Designing an antibody Fv against a bacterial DNA starvation/stationary phase protection protein

Target sequence: MKANIGIGEKQRDSLGTILNALLADEFVIYVKTRRFHWNVVGPDFGELHKFFESQYEALDEIVDEVAERARALDAISAGSLQEFLKLTRLKEQAGKNHDAGGMLAALLADHETVIRSLRKDLETAAKLGDAGTNDFLTGLMEQHEKMAWMLRSYLR

Starting Fv: VH: QVQLVESGGGSVQPGRSLRLSCEASGFTFSDYTMHWVRQPPGKGLEWVSSIKSDSSRTAYADSVKGRFTISRDNARNSLYLQMNSLRLEDTAFYYCAKASGGYGSIFYALDYWGQGTLVTVSS VL: QSVLTQPPSASGTPGQRVTISCSGSSSDVNLNRAYWYQQLPGTAPKLLIYRATNRASGVPDRFSGSRSGTSASLAISGLRSEDEADYYCAANDILSPWRVVFGTGTKVTVL

Backbone model:
Amino acid sequence: MKANIGIGEKQRDSLGTILNALLADEFVIYVKTRRFHWNVVGPDFGELHKFFESQYEALDEIVDEVAERARALDAISAGSLQEFLKLTRLKEQAGKNHDAGGMLAALLADHETVIRSLRKDLETAAKLGDAGTNDFLTGLMEQHEKMAWMLRSYLR
Amino acid sequence: QVQLVESGGGSVQPGRSLRLSCEASGFTFSDYTMHWVRQPPGKGLEWVSSIKSDSSRTAYADSVKGRFTISRDNARNSLYLQMNSLRLEDTAFYYCAKASGGYGSIFYALDYWGQGTLVTVSS
Amino acid sequence: QSVLTQPPSASGTPGQRVTISCSGSSSDVNLNRAYWYQQLPGTAPKLLIYRATNRASGVPDRFSGSRSGTSASLAISGLRSEDEADYYCAANDILSPWRVVFGTGTKVTVL
Repeated sequence: MKANIGIGEKQRDSLGTILNALLADEFVIYVKTRRFHWNVVGPDFGELHKFFESQYEALDEIVDEVAERARALDAISAGSLQEFLKLTRLKEQAGKNHDAGGMLAALLADHETVIRSLRKDLETAAKLGDAGTNDFLTGLMEQHEKMAWMLRSYLR
Repeated sequence: QVQLVESGGGSVQPGRSLRLSCEASGFTFSDYTMHWVRQPPGKGLEWVSSIKSDSSRTAYADSVKGRFTISRDNARNSLYLQMNSLRLEDTAFYYCAKASGGYGSIFYALDYWGQGTLVTVSS
Repeated sequence: QSVLTQPPSASGTPGQRVTISCSGSSSDVNLNRAYWYQQLPGTAPKLLIYRATNRASGVPDRFSGSRSGTSASLAISGLRSEDEADYYCAANDILSPWRVVFGTGTKVTVL
């Protein structure tokens, strides 16, 4: 059954494309943050182990919310690793061993990339007449800004 | 048109249990996160718990975690709060409240509230 | 745990403007999207302001919200006797938005 929510099919397709690219990025950061949680070593292990856990728990929620936003617009949510790797704008450093500072810097760069994408995409949602998705993306941008600030604070 | 009606309050001794209910009408209950908020007589509002529309996520204030359980039955438009091991400090009006954002929203106001049900814990 | 601090009381005479502050750790709670509730004596809270500055349906325009980085404010212009109530700010935890933090509350008295 097609959605009848006051947004045309073209607009919903455009928003679905935005949301699925975002979902892929969110999932990449989520996996990377879990990897760093598993692999962090050094004098700050206890604090960083918990910090990375708190970060990927927030990202797990964000992944779910982005997928559900796409479904609320009657767009199909991407849901396979193959799709995520195709859609993401982020790079993984598969197999590369970072020290703790390298882990923090890699995550910070990813969050900043997503923040820039969100800043652009929330304007696109407004131009398409979808105030709901504009507000949704704005809220995610604020969450990522906090997460980036926390990462940046460790690097100082 | 939105209505939230709490029931199940009463007086109990410390260590006992109560179950609160909230009956919802006038909106699609299964689309919204629901909350319990309490207010001790003469004091401020304290958030207690929330439950996502599909029950996949629950959250609790630290003061009640491990003792209270939030649940919902979307087929019956009902929200519940099971309160175990009640303490004197749990004495409060308990409000049922609806989140303003629907499915696929992140940040919410509590846009509709019930009238509250009084729980008194005394020996 | 996050705490949102409000002055315990505020007062004014009819027609005056009363402002209530709400402050807390902006690293923990989303004060850019703060909410304000009015609670008249003996009644349930009522939403006044959402997303820091937007009035809920049916709320008179003499109620206004504002924000400044680390704080949010509620202003009541043209104060009336029926505005005598308790006022609460609230905000969601940024990383766990299902958690709500209420402010300590402000009793507004109309002199």

The site is helical, with an acidic stretch from Asp60 to Glu68 and a mixed surface carrying Phe136, Leu140, Gln143 and Lys146. At the start, VH Lys52 and VH Arg57 pair with the acids, the third VH loop reaches Phe136 and Leu140, and VL covers the area around Lys146.

Binder residues are marked VH or VL, unmarked residues belong to the target, and numbering is sequential along each chain. Each mutant is made from and compared with the reference, the best design so far. All structures and binding effects here are computed predictions, not measurements.

1. Problem: Do VH Tyr103Phe and VH Ile106Thr weaken or strengthen binding? Solution: They strengthen predicted binding, and this mutant becomes the reference. Without its hydroxyl, the VH 103 ring still lies against Glu68 and Ala72 and also reaches Arg71. VH Thr106 gives up Leu140 but hydrogen-bonds to Glu65, while VH Phe107 gains contact with Phe136. Either edit could account for the gain.

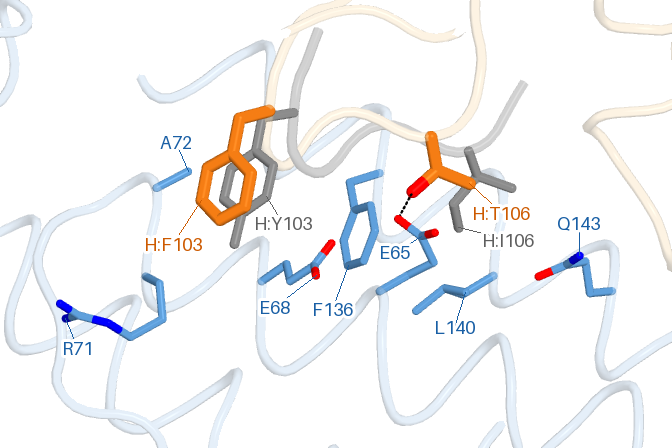
VH Tyr103Phe and VH Ile106Thr near Glu65, Glu68, Arg71 and Phe136, with old side chains gray, new ones orange and target residues blue. These views use one predicted model apiece and draw its polar contacts as dashes; the text counts only contacts that most of the models share.

2. Problem: Estimate whether VH Lys52Asn with VH Phe107His improves, impairs or maintains binding. Solution: It likely impairs binding severely. No reliable bound structure emerges, so any explanation rests on the old contacts. Neutral asparagine cannot replace the lysine's salt bridges to Asp64, Glu65 and Glu68, and histidine may be too polar for the phenylalanine's place against Phe136, Gly139, Leu140 and Gln143.

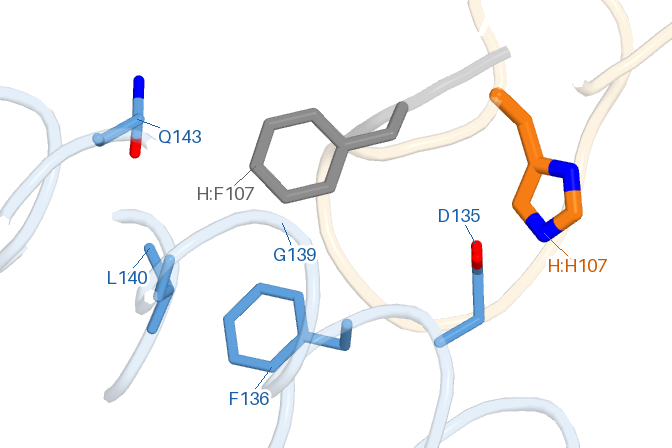
VH Phe107His, overlaid on the reference pose, near Phe136, Gly139, Leu140 and Gln143.

3. Problem: Is the mutant with VH Gly104Val and VH Thr106Glu worse at binding than the reference? Solution: Yes, it is predicted to be far worse. Its placement is uncertain, but glutamate would put a negative charge beside Glu65, the threonine's hydrogen-bond partner. Valine may also crowd the spot where glycine grazes Glu68, Arg69 and Ala72.

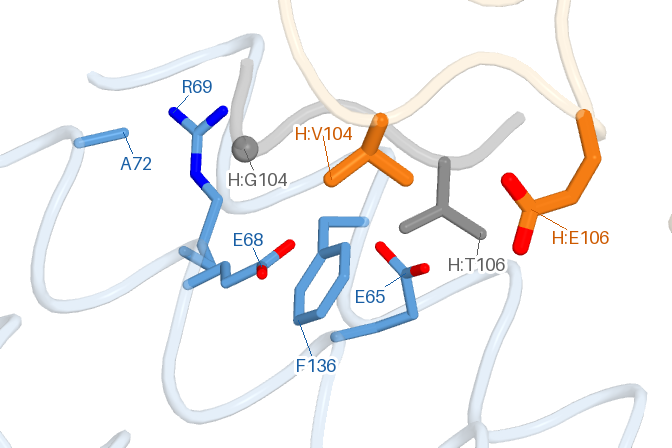
VH Gly104Val and VH Thr106Glu, overlaid on the reference pose, near Glu65, Arg69 and Phe136.

4. Problem: Does the mutant with VH Lys52Arg and VH Thr106Ile bind less well than the reference? Solution: Yes, much less well in the prediction, which yields no dependable complex. Isoleucine cannot keep the hydrogen bond to Glu65, but the starting design accommodates it. Suspicion therefore falls on arginine, whose larger head may fit the lysine's three acidic partners poorly.

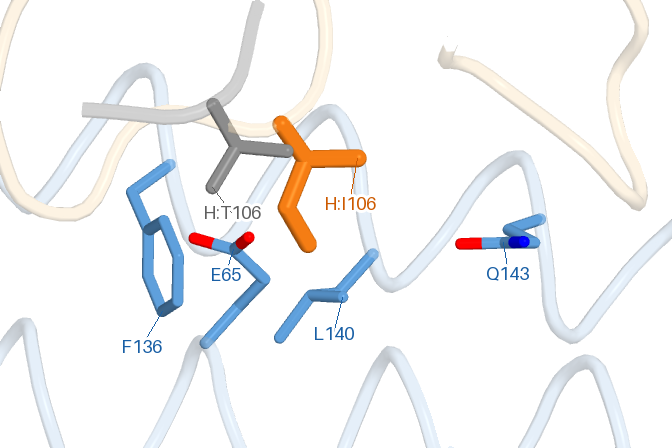
VH Thr106Ile with Glu65, Phe136 and Leu140.

5. Problem: Would VH Lys52Arg with VH Gly102Ser strengthen the binder's grip? Solution: No, the predicted grip is far weaker, with no clear binding position. VH Gly102 has no lasting target contact, though serine could alter the loop's shape. A second loss involving VH Arg52 suggests that positive charge alone is not enough there.

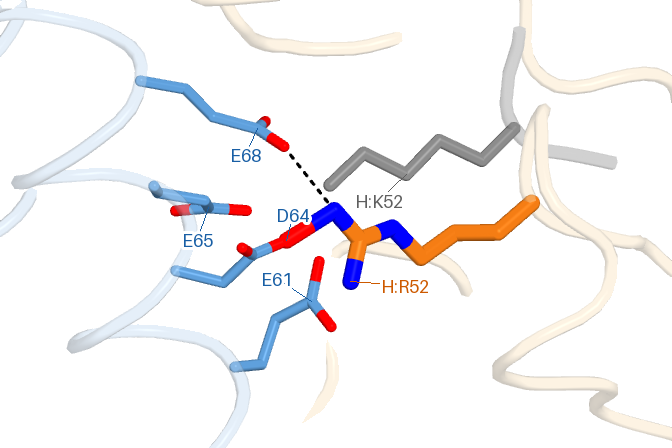
VH Lys52Arg with Asp64, Glu65 and Glu68.

6. Problem: Do VH Phe107Tyr, VL Asp28Tyr and VL Ile94Leu weaken or strengthen binding? Solution: They greatly weaken predicted binding and leave the new contacts unresolved. Removing VL Asp28 forfeits a salt bridge to Lys146. The added hydroxyl at VH 107 and the shifted branch at VL 94 may also disturb packing around Gln143.

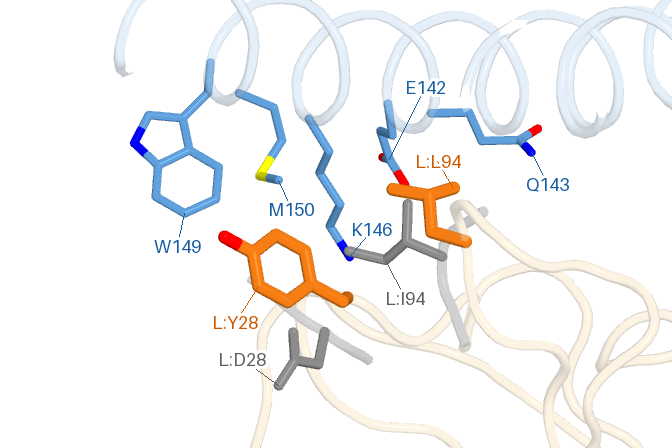
VL Ile94Leu and VL Asp28Tyr with Glu142, Gln143 and Lys146.

7. Problem: Estimate whether VH Lys52Arg with VH Phe103Glu improves, impairs or maintains binding. Solution: It likely impairs binding greatly, and the Fv cannot be placed reliably. Glutamate replaces a ring resting on Glu68, Arg71 and Ala72 with a charge that Glu68 may repel. However, VH Arg52 is again present and might explain the loss by itself.

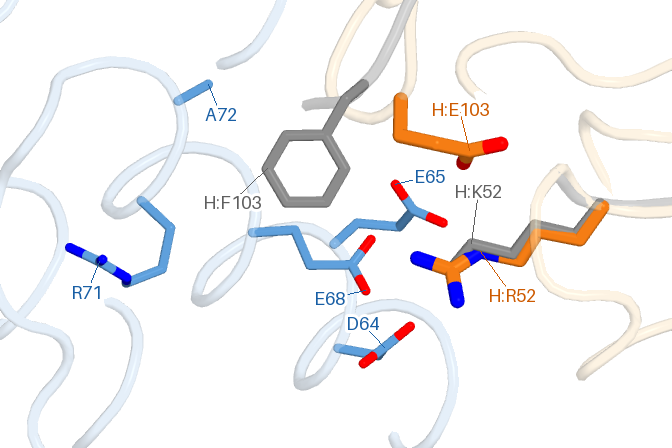
VH Lys52Arg and VH Phe103Glu, overlaid on the reference pose, near Asp64, Glu68 and Arg71.

8. Problem: Is the mutant with VH Ser105Ala, VL Val29Pro and VL Trp98Arg worse at binding than the reference? Solution: No, it is predicted to be better, and all three edits carry forward. Where tryptophan rests against Glu61, VL Arg98 forms salt bridges with Glu61 and Glu65. VH Arg57 gains bridges to Asp60 and Asp64, and VL Ser27 adds a hydrogen bond to Lys146, although VH Phe107 loses Phe136. Neither VH Ala105 nor VL Pro29 holds a steady contact, so charge pairing is a plausible cause, but it is not tested alone.

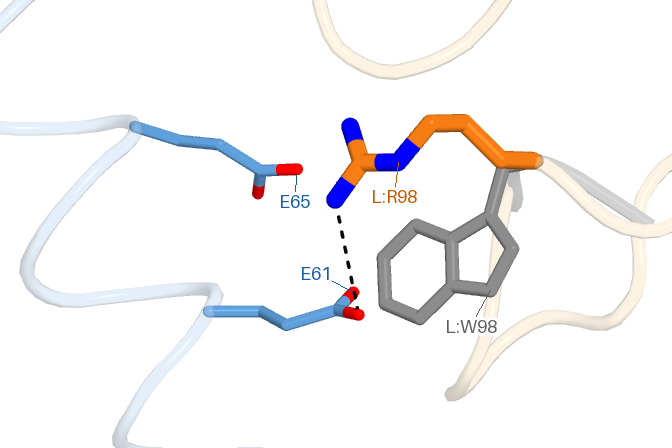
VL Trp98Arg with Glu61 and Glu65.

9. Problem: Does the mutant with VL Asp28Leu and VL Leu95Phe bind less well than the reference? Solution: Yes, it is expected to bind much less well. The salt bridge to Lys146 disappears, and VL 95 trades packing against Gln143, Lys146 and Met147 for Met150 alone. Hydrogen bonds from VL Ser27 to Lys146 and VL Asn30 to Glu142 also go. New packing elsewhere, on Asp135 and Glu61, apparently cannot compensate.

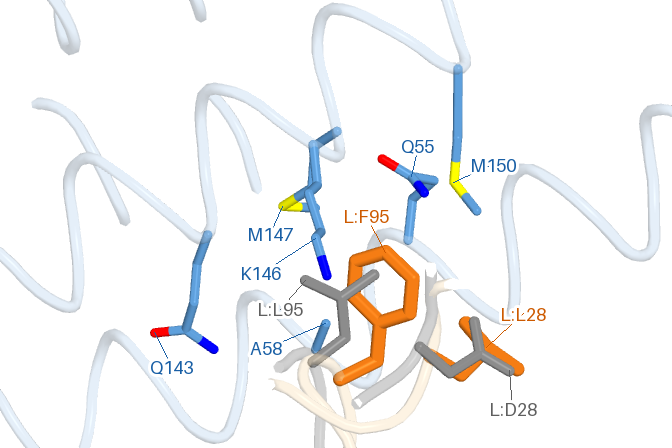
VL Leu95Phe and VL Asp28Leu with Gln143, Lys146, Met147 and Met150.

10. Problem: Would VH Gly104Val, VL Ser27Pro and VL Asn32Ser strengthen the grip? Solution: No, the modelled grip weakens sharply. Proline meets Trp149 but sacrifices both of the serine's hydrogen bonds to Lys146. Valine keeps the backbone bond to Arg69 and adds Ala72, yet VH Thr106 loses Glu65 and VH Phe107 loses Gly139, suggesting a displaced loop. A new hydrogen bond from VL Ser32 to Glu142 seems too little in return.

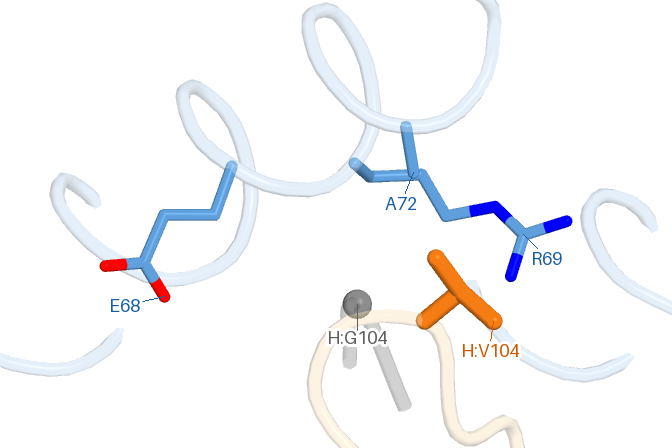
VH Gly104Val with Glu68, Arg69 and Ala72.

11. Problem: Do VL Asp28Val and VL Ile94Glu weaken or strengthen binding? Solution: They weaken computed binding greatly, leaving no trustworthy bound arrangement. Valine cannot form a salt bridge with Lys146. Glutamate might, but it replaces an isoleucine nestled against Glu142, Gln143 and Lys146, and risks repulsion from Glu142.

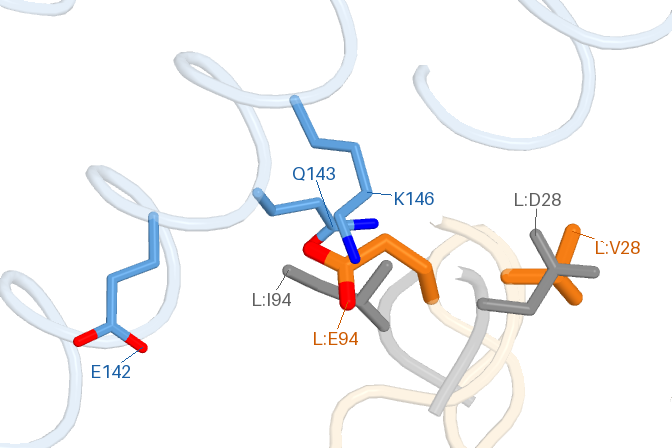
VL Ile94Glu and VL Asp28Val with Glu142, Gln143 and Lys146.

12. Problem: Estimate whether VL Ser27Met with VL Leu95Arg improves, impairs or maintains binding. Solution: It likely impairs binding by a wide margin. The new geometry is uncertain, but methionine lacks the hydroxyl that serine offers Lys146. Arginine would bring a positive charge near that same lysine, where leucine supplies nonpolar packing.

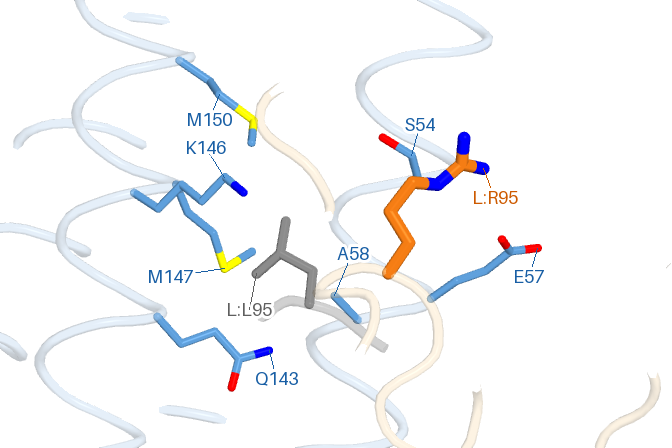
VL Leu95Arg with Gln143, Lys146, Met147 and Met150.

13. Problem: Is the mutant with VH Phe103Ile and VH Thr106Ile worse at binding than the reference? Solution: No, its predicted binding is better, and it becomes the reference. VH Ile106 exchanges the hydrogen bond to Glu65 for packing against Phe136 and Leu140, while VH Lys52 regains a salt bridge to Glu65. VH Ile103 only brushes the target, so the ring appears dispensable. Hydrophobic contact may drive the gain, but the two edits share the credit.

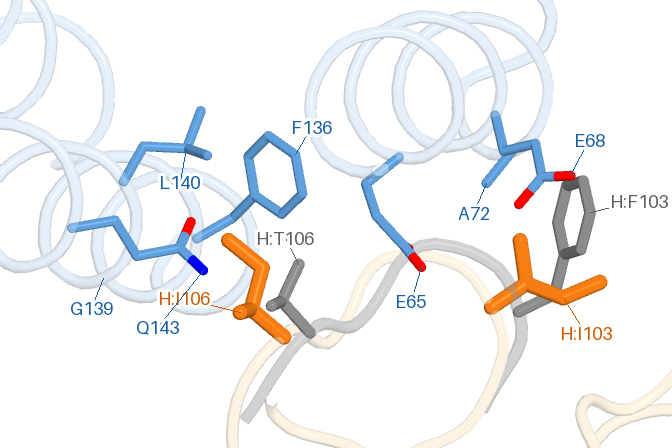
VH Thr106Ile and VH Phe103Ile with Glu65, Glu68, Phe136 and Leu140.

14. Problem: Does the mutant with VH Lys52Tyr and VL Arg33Lys bind less well than the reference? Solution: Yes, far less well by prediction, with no convincing complex. Tyrosine removes the charge facing Asp64, Glu65 and Glu68. Lysine at VL 33 stays positive but may not span Asp135 and Glu142 as arginine does.

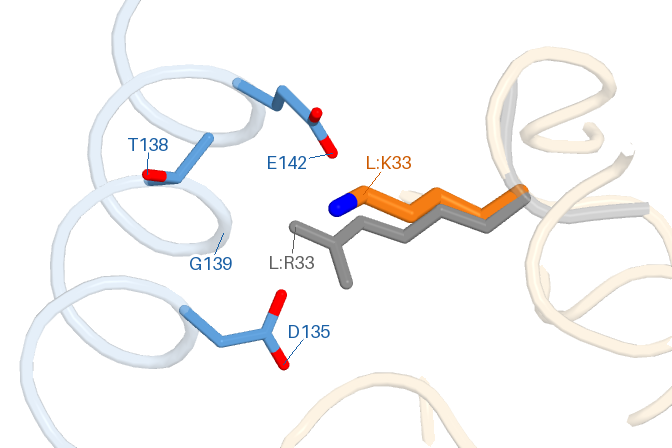
VL Arg33Lys, overlaid on the reference pose, near Asp135 and Glu142.

15. Problem: Would VH Ala105Ser with VL Asn32Asp strengthen the grip? Solution: No, predicted binding stays roughly where it is, and the reference stands. Either side chain at VH 105 only skims Glu65, and neither at VL 32 holds a target contact, which probably explains the tolerance.

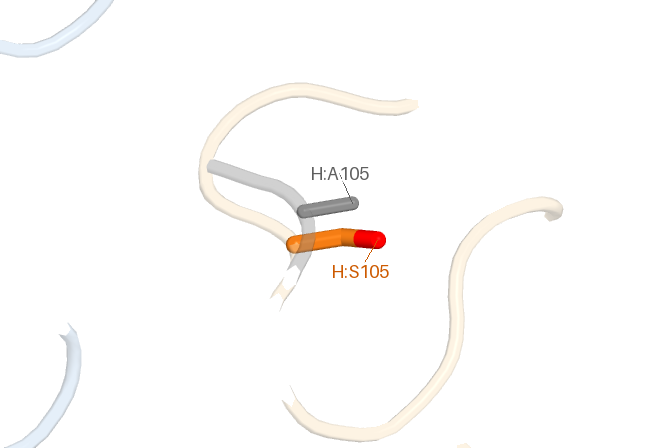
VH Ala105Ser, with no target residue close enough to be drawn.

Mutant 13 is the best overall, with a confidently modelled interface and far better predicted binding than the start. It carries VH Tyr103Ile, VH Ser105Ala, VL Val29Pro and VL Trp98Arg, with VH 106 back at its original isoleucine.

Final Fv: VH: QVQLVESGGGSVQPGRSLRLSCEASGFTFSDYTMHWVRQPPGKGLEWVSSIKSDSSRTAYADSVKGRFTISRDNARNSLYLQMNSLRLEDTAFYYCAKASGGIGAIFYALDYWGQGTLVTVSS VL: QSVLTQPPSASGTPGQRVTISCSGSSSDPNLNRAYWYQQLPGTAPKLLIYRATNRASGVPDRFSGSRSGTSASLAISGLRSEDEADYYCAANDILSPRRVVFGTGTKVTVL

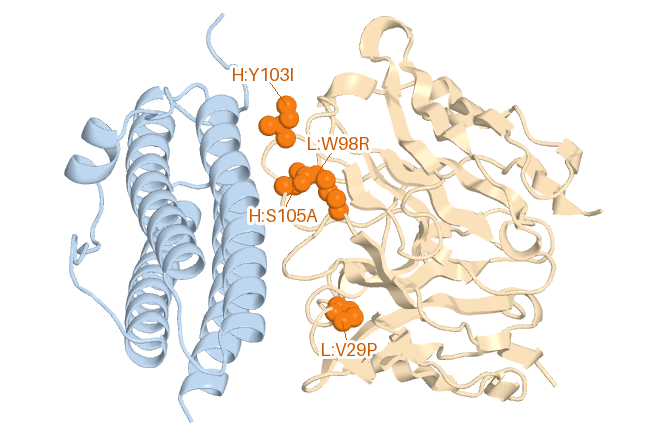
The final complex, with the target pale blue, the binder pale orange and side chains that differ from the start as orange spheres.

The predictions favor positive side chains along the acidic stretch: VH Lys52, VH Arg57 and VL Arg98. In the middle, they favor hydrophobic VH Ile106 against Phe136 and Leu140, VH Phe107 against Gly139 and Gln143, and small VH Gly104 beside Arg69. Around Lys146, they favor hydrogen-bonding VL Ser27, acidic VL Asp28, and aliphatic VL Ile94 and VL Leu95. VL Asn30, VL Arg33 and VL Arg51 supply polar or positive partners for Asp135 and Glu142.

The predictions argue most consistently against replacing VH Lys52, even with arginine, or removing the acid at VL 28. They also disfavor bulk at VH 104 and new charges where side chains pack beside like-charged target residues. Because every mutant combines edits, each single-position preference remains an inference.